The target was a bacterial protein containing an ArsR-type helix-turn-helix domain. Its binding site spanned a largely nonpolar helical face, neighboring strands bearing polar side chains, and a helix-and-loop region where aromatic and charged residues lay together.

Target sequence: MSIADALFSPAQAKVLTWVFGQPERWFHVNELIRLTGLGSASVQRELKRLEQSGLAQAERVGNLRRYRANAASPVFAEIASLTKKTLAVVPVIQAALEPLRDRIVLALVFGSVAKGTEHAASDIDLLVVSDTVSWSDLLACLAGTESTLGRPVNPSCYTVAEFQERVADPNSFVSRVLAQPLLLLWGSPHGLGAAG

The binder was an 88-residue minibinder with this starting sequence: ELAYASADGSPEFERARRAFRSSLKRQREFVPFFSDKELEEKRRDSREVVRDLAAVARRAPEMRRALELARALLADIERELERRRRAR

Co-folded model of the target and the binder:
């Protein structure tokens, strides 16, 4: 049982992941439905609970409501830190890599975090595919994520051609990684020649 | 890759150095899982990394730990390639 399983229901966990994983970002309800994979009623119920408790703030923009973590909440920092260390691997890494987003073709997390078998000290294994992003670029953007997540992030970087060559070899490390559960940040390995 | 050696005491560079060392340690754990072709490529790359780090570590003592890990990774790769050669 993970720390998150001890503290949150599955629906709460999925909504907190995004709202407190990217606490500066405003989210529309339809966006959270897409990001969490929950039904509309579940997302709206959890957002209402966060709003009513003062953990999230709501704003109407035109005919649509949007939500954000409430920085004025007396426990904002604690909930954000807890969420980032226990739930929010994908949103935290996405935010860190945002300056490189347009140059990244595929980004994913693999290993124990993606399998749901992690422990508190488990490294976060990140695979990035790009023709222009170097390993040094990744390290520069990922500086500080260890403190935020409470554990190291270990990037591996491949060009598109390198990735495709590895995917074609069933004995490659990349093929072995792709055969296990993955957490996608951006893109899809199927679009780069990986078997579905 | 070596820019993190230029501002010794900076919190940003210290975090980057930790991330780099952590990546080297993790790569060592993955060595048994790379294909022969992947290991040959990583041996070439690791030799270059060791060479570059050795040059930097003469002027930046805080990089000695990373150099030690890079050397250990290269040694692990070379041992695994030799093990596979003998097993044929």

Every structure described here was computed, and all binding outcomes were inferred from those models rather than measured.

In the starting model, the binder's first helix ran along the site. Its Phe20 rested against target Trp135 and Leu139, its Ser22 and Ser23 hydrogen-bonded to target Asn154, and its Arg26 formed a salt bridge with target Asp125. Binder Phe30, Phe34 and Glu38, spanning the turn into the second helix, gathered around target Phe173. Each step introduced one or two mutations into the working design, meaning the best variant up to that point, and was compared with it.

The first step put asparagine in place of Phe30 and tryptophan in place of Glu38, and predicted binding was greatly reduced. Phe30, in the binder's first helix, had lain against target Phe110 and Phe173. Glu38, in its second helix, had fitted against target Arg166, Ser172 and Phe173, forming a salt bridge with the arginine and a hydrogen bond to the phenylalanine backbone. The variant could not be placed reliably on the target. An aromatic contact and a charge pair were removed together, so their effects could not be separated.

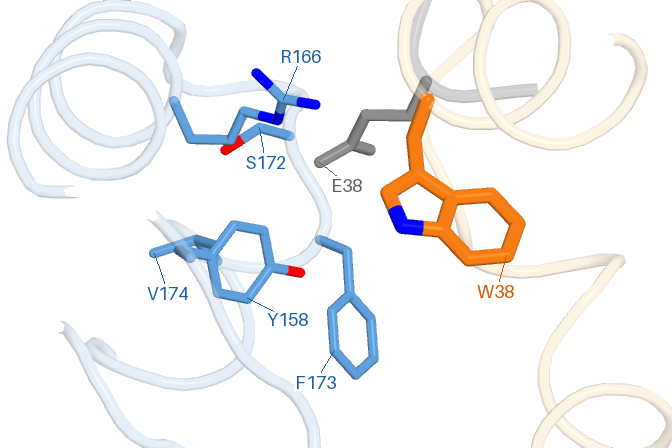
Tryptophan in place of binder Glu38, overlaid on the earlier pose, with the old side chain gray, the new one orange, and target residues including Arg166 and Phe173 blue. Each close-up shows one of several predicted models, with close polar atoms joined by dashes; the discussion ignores those that don't recur across predictions.

Methionine in place of Phe34 was predicted to bind far worse. From the loop between the binder's first two helices, the phenylalanine had packed against target Phe173, and the variant had no dependable bound arrangement. Methionine is also hydrophobic, which suggested that a flexible chain could not supply the shape of a flat, rigid ring.

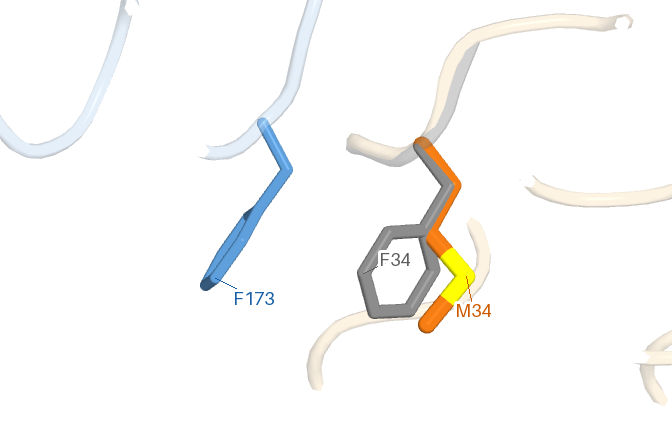
Methionine in place of binder Phe34, overlaid on the earlier pose beside target Phe173.

Leucine in place of Glu38 came out far behind in the prediction. The binder's position became uncertain, leaving no new contacts to interpret. Leucine is close to glutamate in size, but it can neither pair with target Arg166 nor accept a hydrogen bond from the target backbone. Loss of the carboxylate was therefore the likely cause.

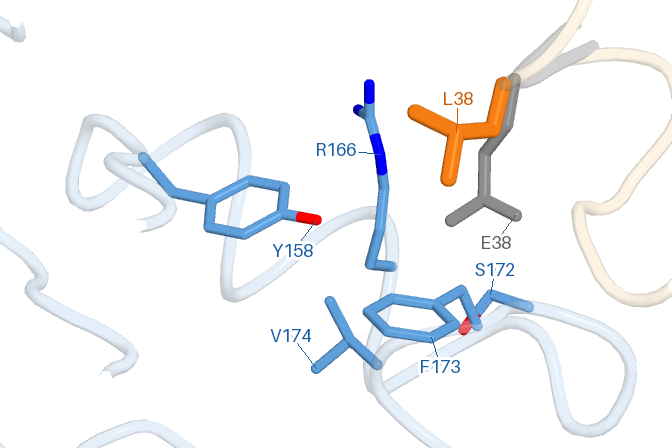
Leucine in place of binder Glu38, overlaid on the earlier pose near target Tyr158, Arg166 and Phe173.

Glutamate in place of Phe33, together with aspartate in place of Glu38, was predicted to weaken binding sharply. Phe33, at the end of the binder's first helix, had made a backbone hydrogen bond with target Arg176. Aspartate kept the charge at binder position 38 but shortened its reach. With no trustworthy model of the complex, this step could not distinguish the shorter acid from the loss of the ring.

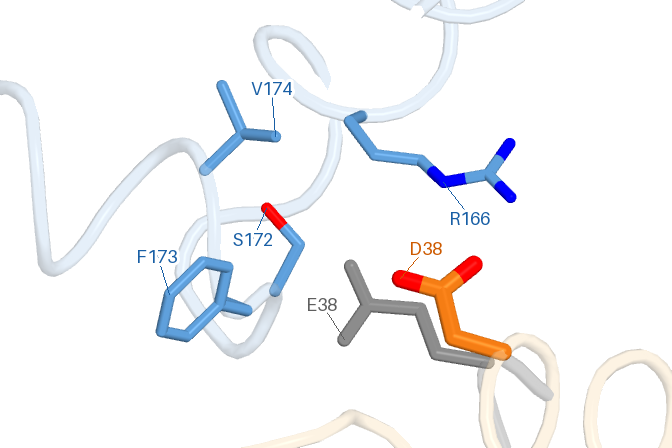
Aspartate in place of binder Glu38, overlaid on the earlier pose near target Arg166, Ser172 and Phe173.

With threonine in place of Glu38, the design was predicted to bind much worse. Again the binder found no well-defined position. Threonine can form hydrogen bonds, but it is short and uncharged, so polarity alone apparently could not replace the glutamate's links to target Arg166 and Phe173.

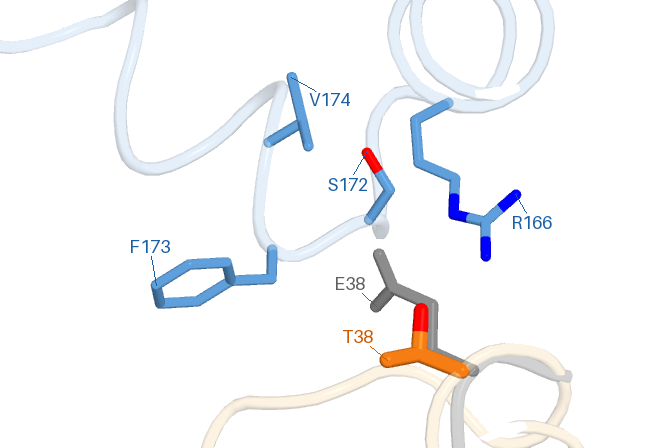
Threonine in place of binder Glu38, overlaid on the earlier pose near target Arg166, Phe173 and Val174.

The next step combined valine in place of Phe20 with histidine in place of Phe30, and predicted binding was reduced. Both rings on the binder's first helix had covered nonpolar target surface, the former at Trp135 and Leu139 and the latter at Phe110 and Phe173. The new contacts were too uncertain to read. Valine is much smaller than phenylalanine and histidine is more polar, so either could have contributed.

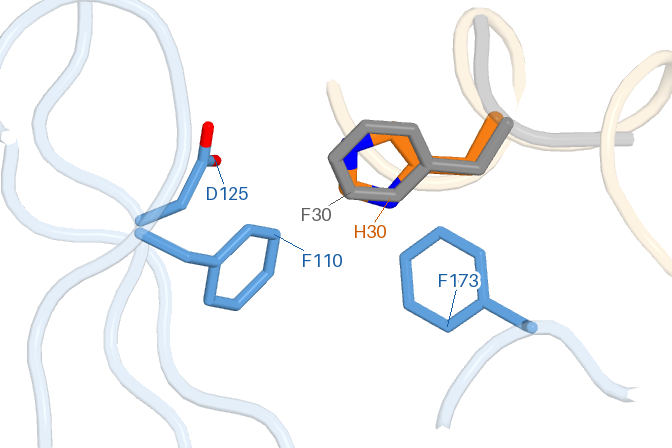
Histidine in place of binder Phe30, with target Phe110, Asp125 and Phe173.

Proline in place of Leu2, paired with aspartate in place of Glu41, came out far ahead in the prediction. In the binder's opening loop, leucine had made no consistent contact, whereas proline brushed target Ser136. In the second helix, Glu41 had paired with target Arg166 while lying near the similarly charged target Glu165. Aspartate kept the salt bridge without that close approach in this model. Elsewhere, binder Ser23 gained a hydrogen bond to target Trp135, and binder Lys37 lost its salt bridge to target Glu165. Less repulsion or a stiffer loop might have helped, but neither mutation was tested alone. Both entered the working design.

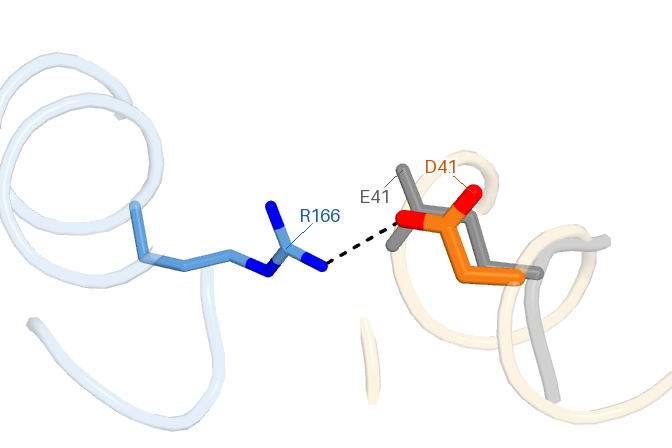
Aspartate in place of binder Glu41, with target Arg166.

Tyrosine in place of Glu38 was predicted to bind far worse than this new working design. No reliable complex emerged. The bulky, neutral ring offered no charge to target Arg166 and probably fitted poorly where the carboxylate had met the target backbone.

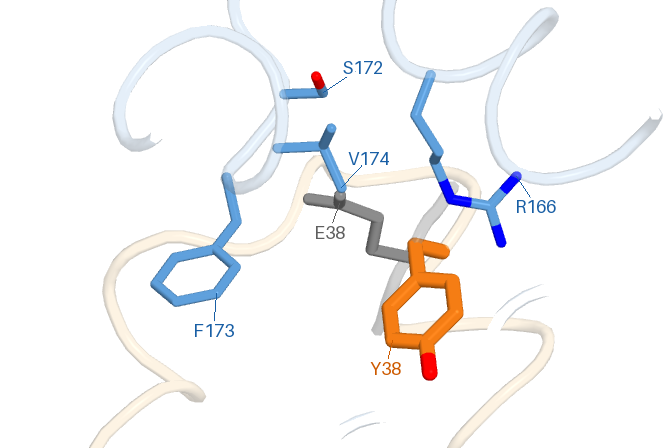
Tyrosine in place of binder Glu38, overlaid on the earlier pose near target Arg166, Ser172 and Phe173.

Aspartate in place of Glu38, this time alone, greatly reduced predicted binding. The binder's placement was unresolved even though the negative charge remained. Glutamate's additional methylene group was probably needed to reach both target Arg166 and the backbone of target Phe173. The same shortening that had been accommodated at binder position 41 was thus costly about one helical turn away.

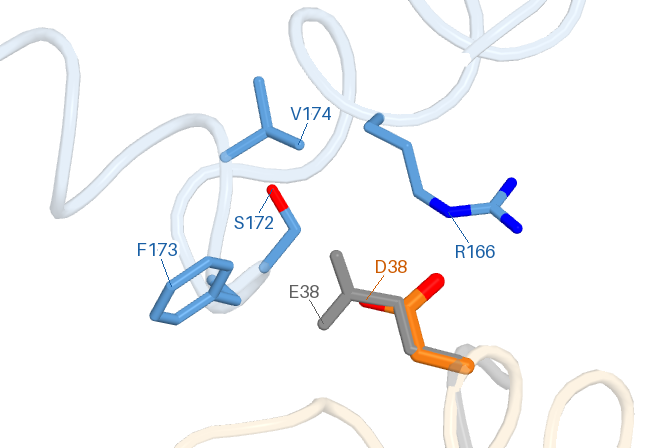
Aspartate in place of binder Glu38, overlaid on the earlier pose among target Arg166, Ser172, Phe173 and Val174.

Leucine in place of Ala19 was predicted to strengthen binding. The alanine, in the binder's first helix, had only grazed target Leu139 and Ala143, while leucine packed against target Leu139 and Leu142. The larger side chain appeared to fill unused space over this hydrophobic face. Binder Ser23 also exchanged its hydrogen bond to target Trp135 for one to Asn154, and binder Lys37 regained its salt bridge with target Glu165. The mutation was carried forward.

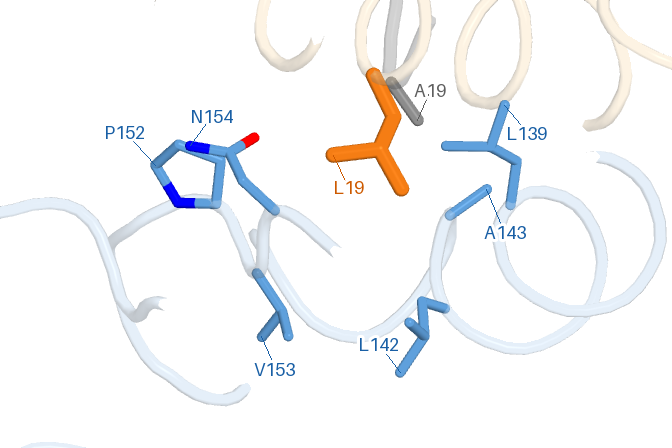
Leucine in place of binder Ala19, with target residues including Leu139, Leu142 and Ala143.

A variant with leucine in place of Tyr4 and proline in place of Ala16 came out far behind in the prediction. Tyr4, in the binder's opening loop, had rested on target Ser136 and Leu139, but leucine kept only a marginal contact with the latter. Ala16, in the first helix, had lightly touched target Ala143, and proline made no lasting contact. Proline lacks the backbone amide hydrogen used in helical bonding and may have distorted the helix, although this step did not separate that effect from the lost tyrosine packing.

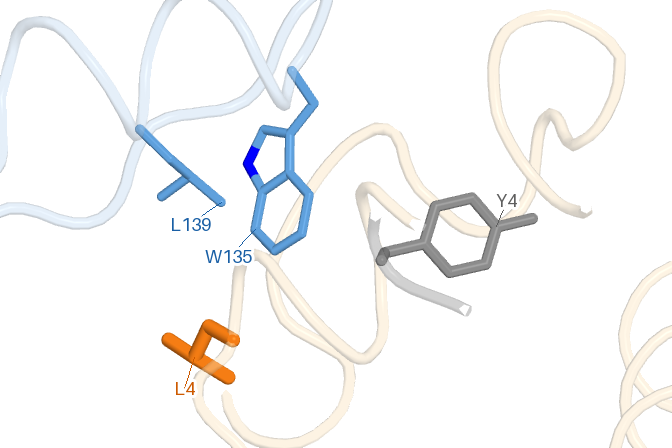
Leucine in place of binder Tyr4, with the earlier binder overlaid on the new pose near target Trp135 and Leu139.

Methionine in place of Phe33 and isoleucine in place of Phe34 were together predicted to weaken binding greatly. In the working design, both binder rings touched target Phe173, and Phe33 retained its backbone hydrogen bond with target Arg176. Methionine only skimmed those residues. Isoleucine still met target Phe173, but binder Glu38 lost its packing against target Ser172 and Phe173. The pair may have reshaped the turn that positioned the glutamate, consistent with the earlier sensitivity of binder Phe34.

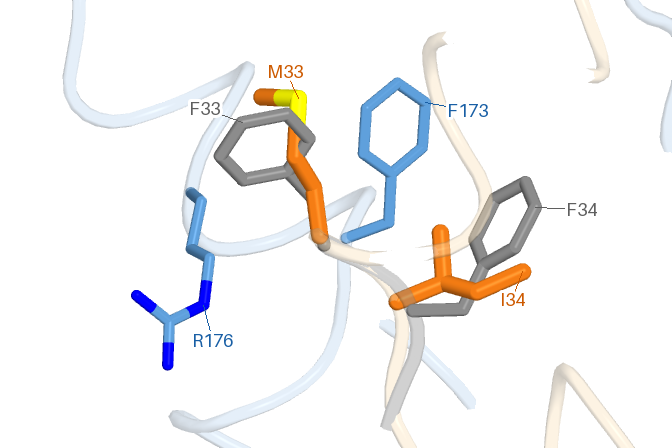
Methionine in place of binder Phe33 and isoleucine in place of binder Phe34, with target Phe173 and Arg176.

With glutamate in place of Ser22, predicted binding fell steeply. The serine, in the binder's first helix, had hydrogen-bonded to target Asn154, which glutamate scarcely contacted. Neighboring binder Ser23 also lost its packing against target Trp135, and a new backbone hydrogen bond between binder Ala3 and target Ser136 did not compensate. A long, charged side chain seemed ill suited to this close approach between helix and strand.

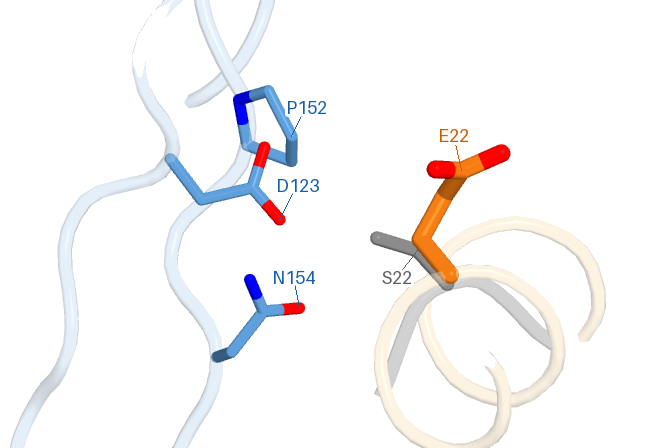
Glutamate in place of binder Ser22, with target Asp123, Pro152 and Asn154.

Tyrosine in place of Phe30 left predicted binding essentially unchanged. The ring stayed against target Phe110 and Phe173, and the residue added a hydrogen bond to target Asp125, while binder Lys37 lost its salt bridge to target Glu165. The new bond may only have repaid the cost of removing water from the polar groups. The working design kept phenylalanine.

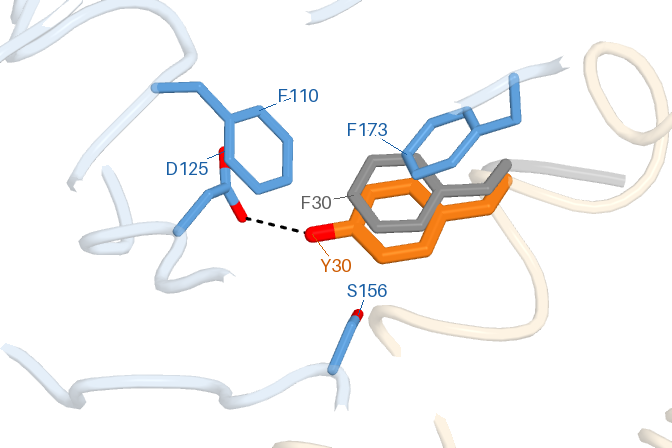
Tyrosine in place of binder Phe30, with target Phe110, Asp125, Ser156 and Phe173.

Leucine in place of Tyr4, now with aspartate in place of Phe33, came out about level in the prediction. The leucine made no stable target contact, while aspartate preserved both the packing against target Phe173 and the backbone hydrogen bond with target Arg176. Neither binder ring appeared essential, which pointed toward the proline at position 16 and the isoleucine at position 34 as the likelier causes of their respective pairs' losses. Neither mutation was retained.

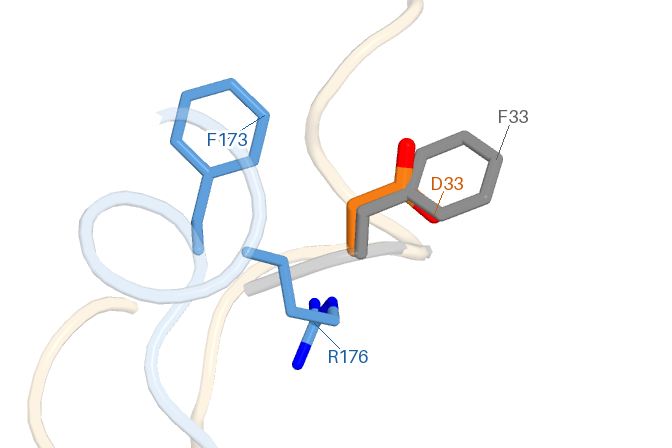
Aspartate in place of binder Phe33, with target Phe173 and Arg176.

Leucine in place of Phe20 was predicted to bind better. It lay against target Trp135 and Leu139 just as phenylalanine had, and binder Ala3 gained packing against target Ala140. These similar contacts did not clearly explain the gain, though leucine may have fitted more comfortably or better supported the first helix. It became part of the working design.

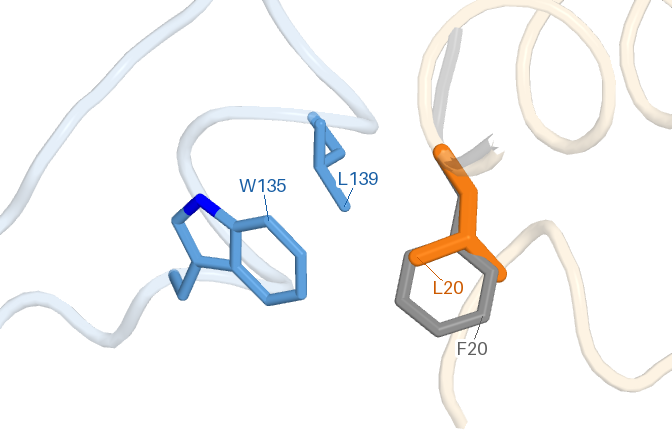
Leucine in place of binder Phe20, with target Trp135 and Leu139.

Asparagine in place of Ser35 made no appreciable difference to predicted binding. From the binder's connecting loop, serine had made glancing contacts with target Asp169, Asn171, Ser172 and Phe173. Asparagine hydrogen-bonded to that aspartate and packed against target Ser172, but these interactions may have offered little advantage over contact with water. Serine was kept.

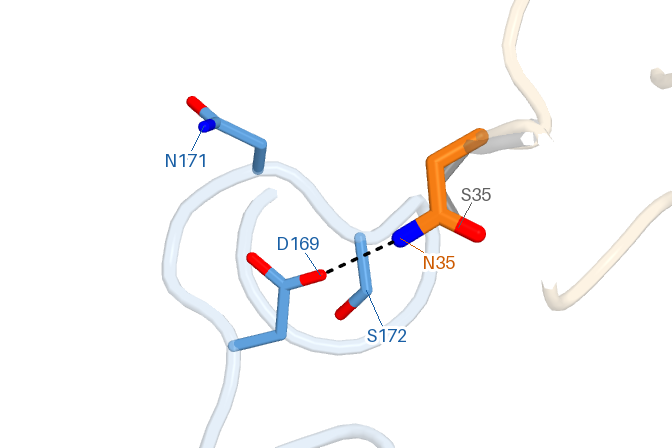
Asparagine in place of binder Ser35, with target Asp169, Asn171 and Ser172.

With leucine in place of Ala16, the variant was predicted to bind about as well as the working design. This first-helix position went from a faint contact with target Ala143 to packing against target Leu139, but binder Leu20 lost its own contact with that residue. Binder Ala3 also traded packing against target Ala140 for a backbone hydrogen bond with target Ser136. Contacts seemed to have been redistributed without net benefit, and alanine remained.

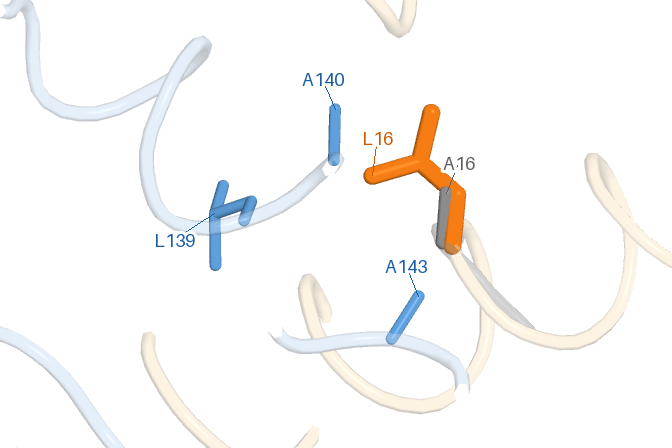
Leucine in place of binder Ala16, with target Leu139, Ala140 and Ala143.

The best design overall carried proline in place of Leu2, leucine in place of both Ala19 and Phe20, and aspartate in place of Glu41. It was predicted to bind far better than the starting design, with a confidently modelled interface. Binder Asp41 lay near target Glu165 in this model, so relief of charge repulsion remained an uncertain explanation for the earlier gain.

Its sequence was: EPAYASADGSPEFERARRLLRSSLKRQREFVPFFSDKELEDKRRDSREVVRDLAAVARRAPEMRRALELARALLADIERELERRRRAR

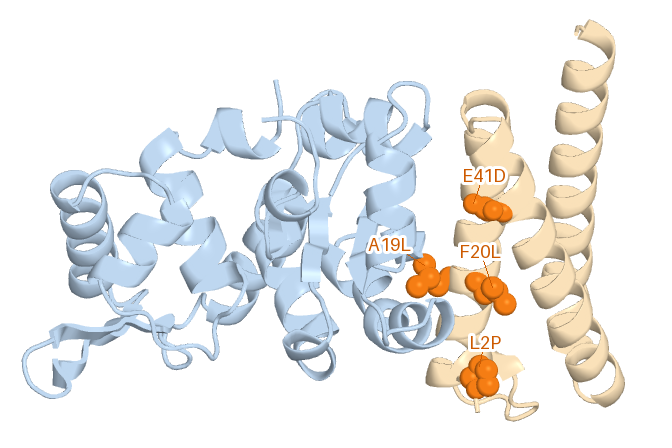
The whole final complex, with the target pale blue, the binder pale orange, and the side chains that differ from the start as orange spheres.

Taken together, the predictions favored a binder with hydrophobic contacts on either side of a polar center. On one side, leucines at binder positions 19 and 20 covered target Trp135, Leu139, Leu142 and Ala143. In the center, small hydrogen-bonding serines at positions 22 and 23 met target Asn154, and binder Arg26 paired with target Asp125, although only position 22 of these was varied. On the other side, the models favored phenylalanine or tyrosine at binder position 30 and phenylalanine at 34 around target Phe173. Their clearest preference was for glutamate at position 38, reaching both target Arg166 and the target backbone, with aspartate at 41 sharing that arginine in the best design. Binder positions 4, 33 and 35 appeared more tolerant. The predictions disfavored every tested replacement of binder Glu38, a nonaromatic side chain at 34, a long acid at 22 and, probably, proline within the first helix.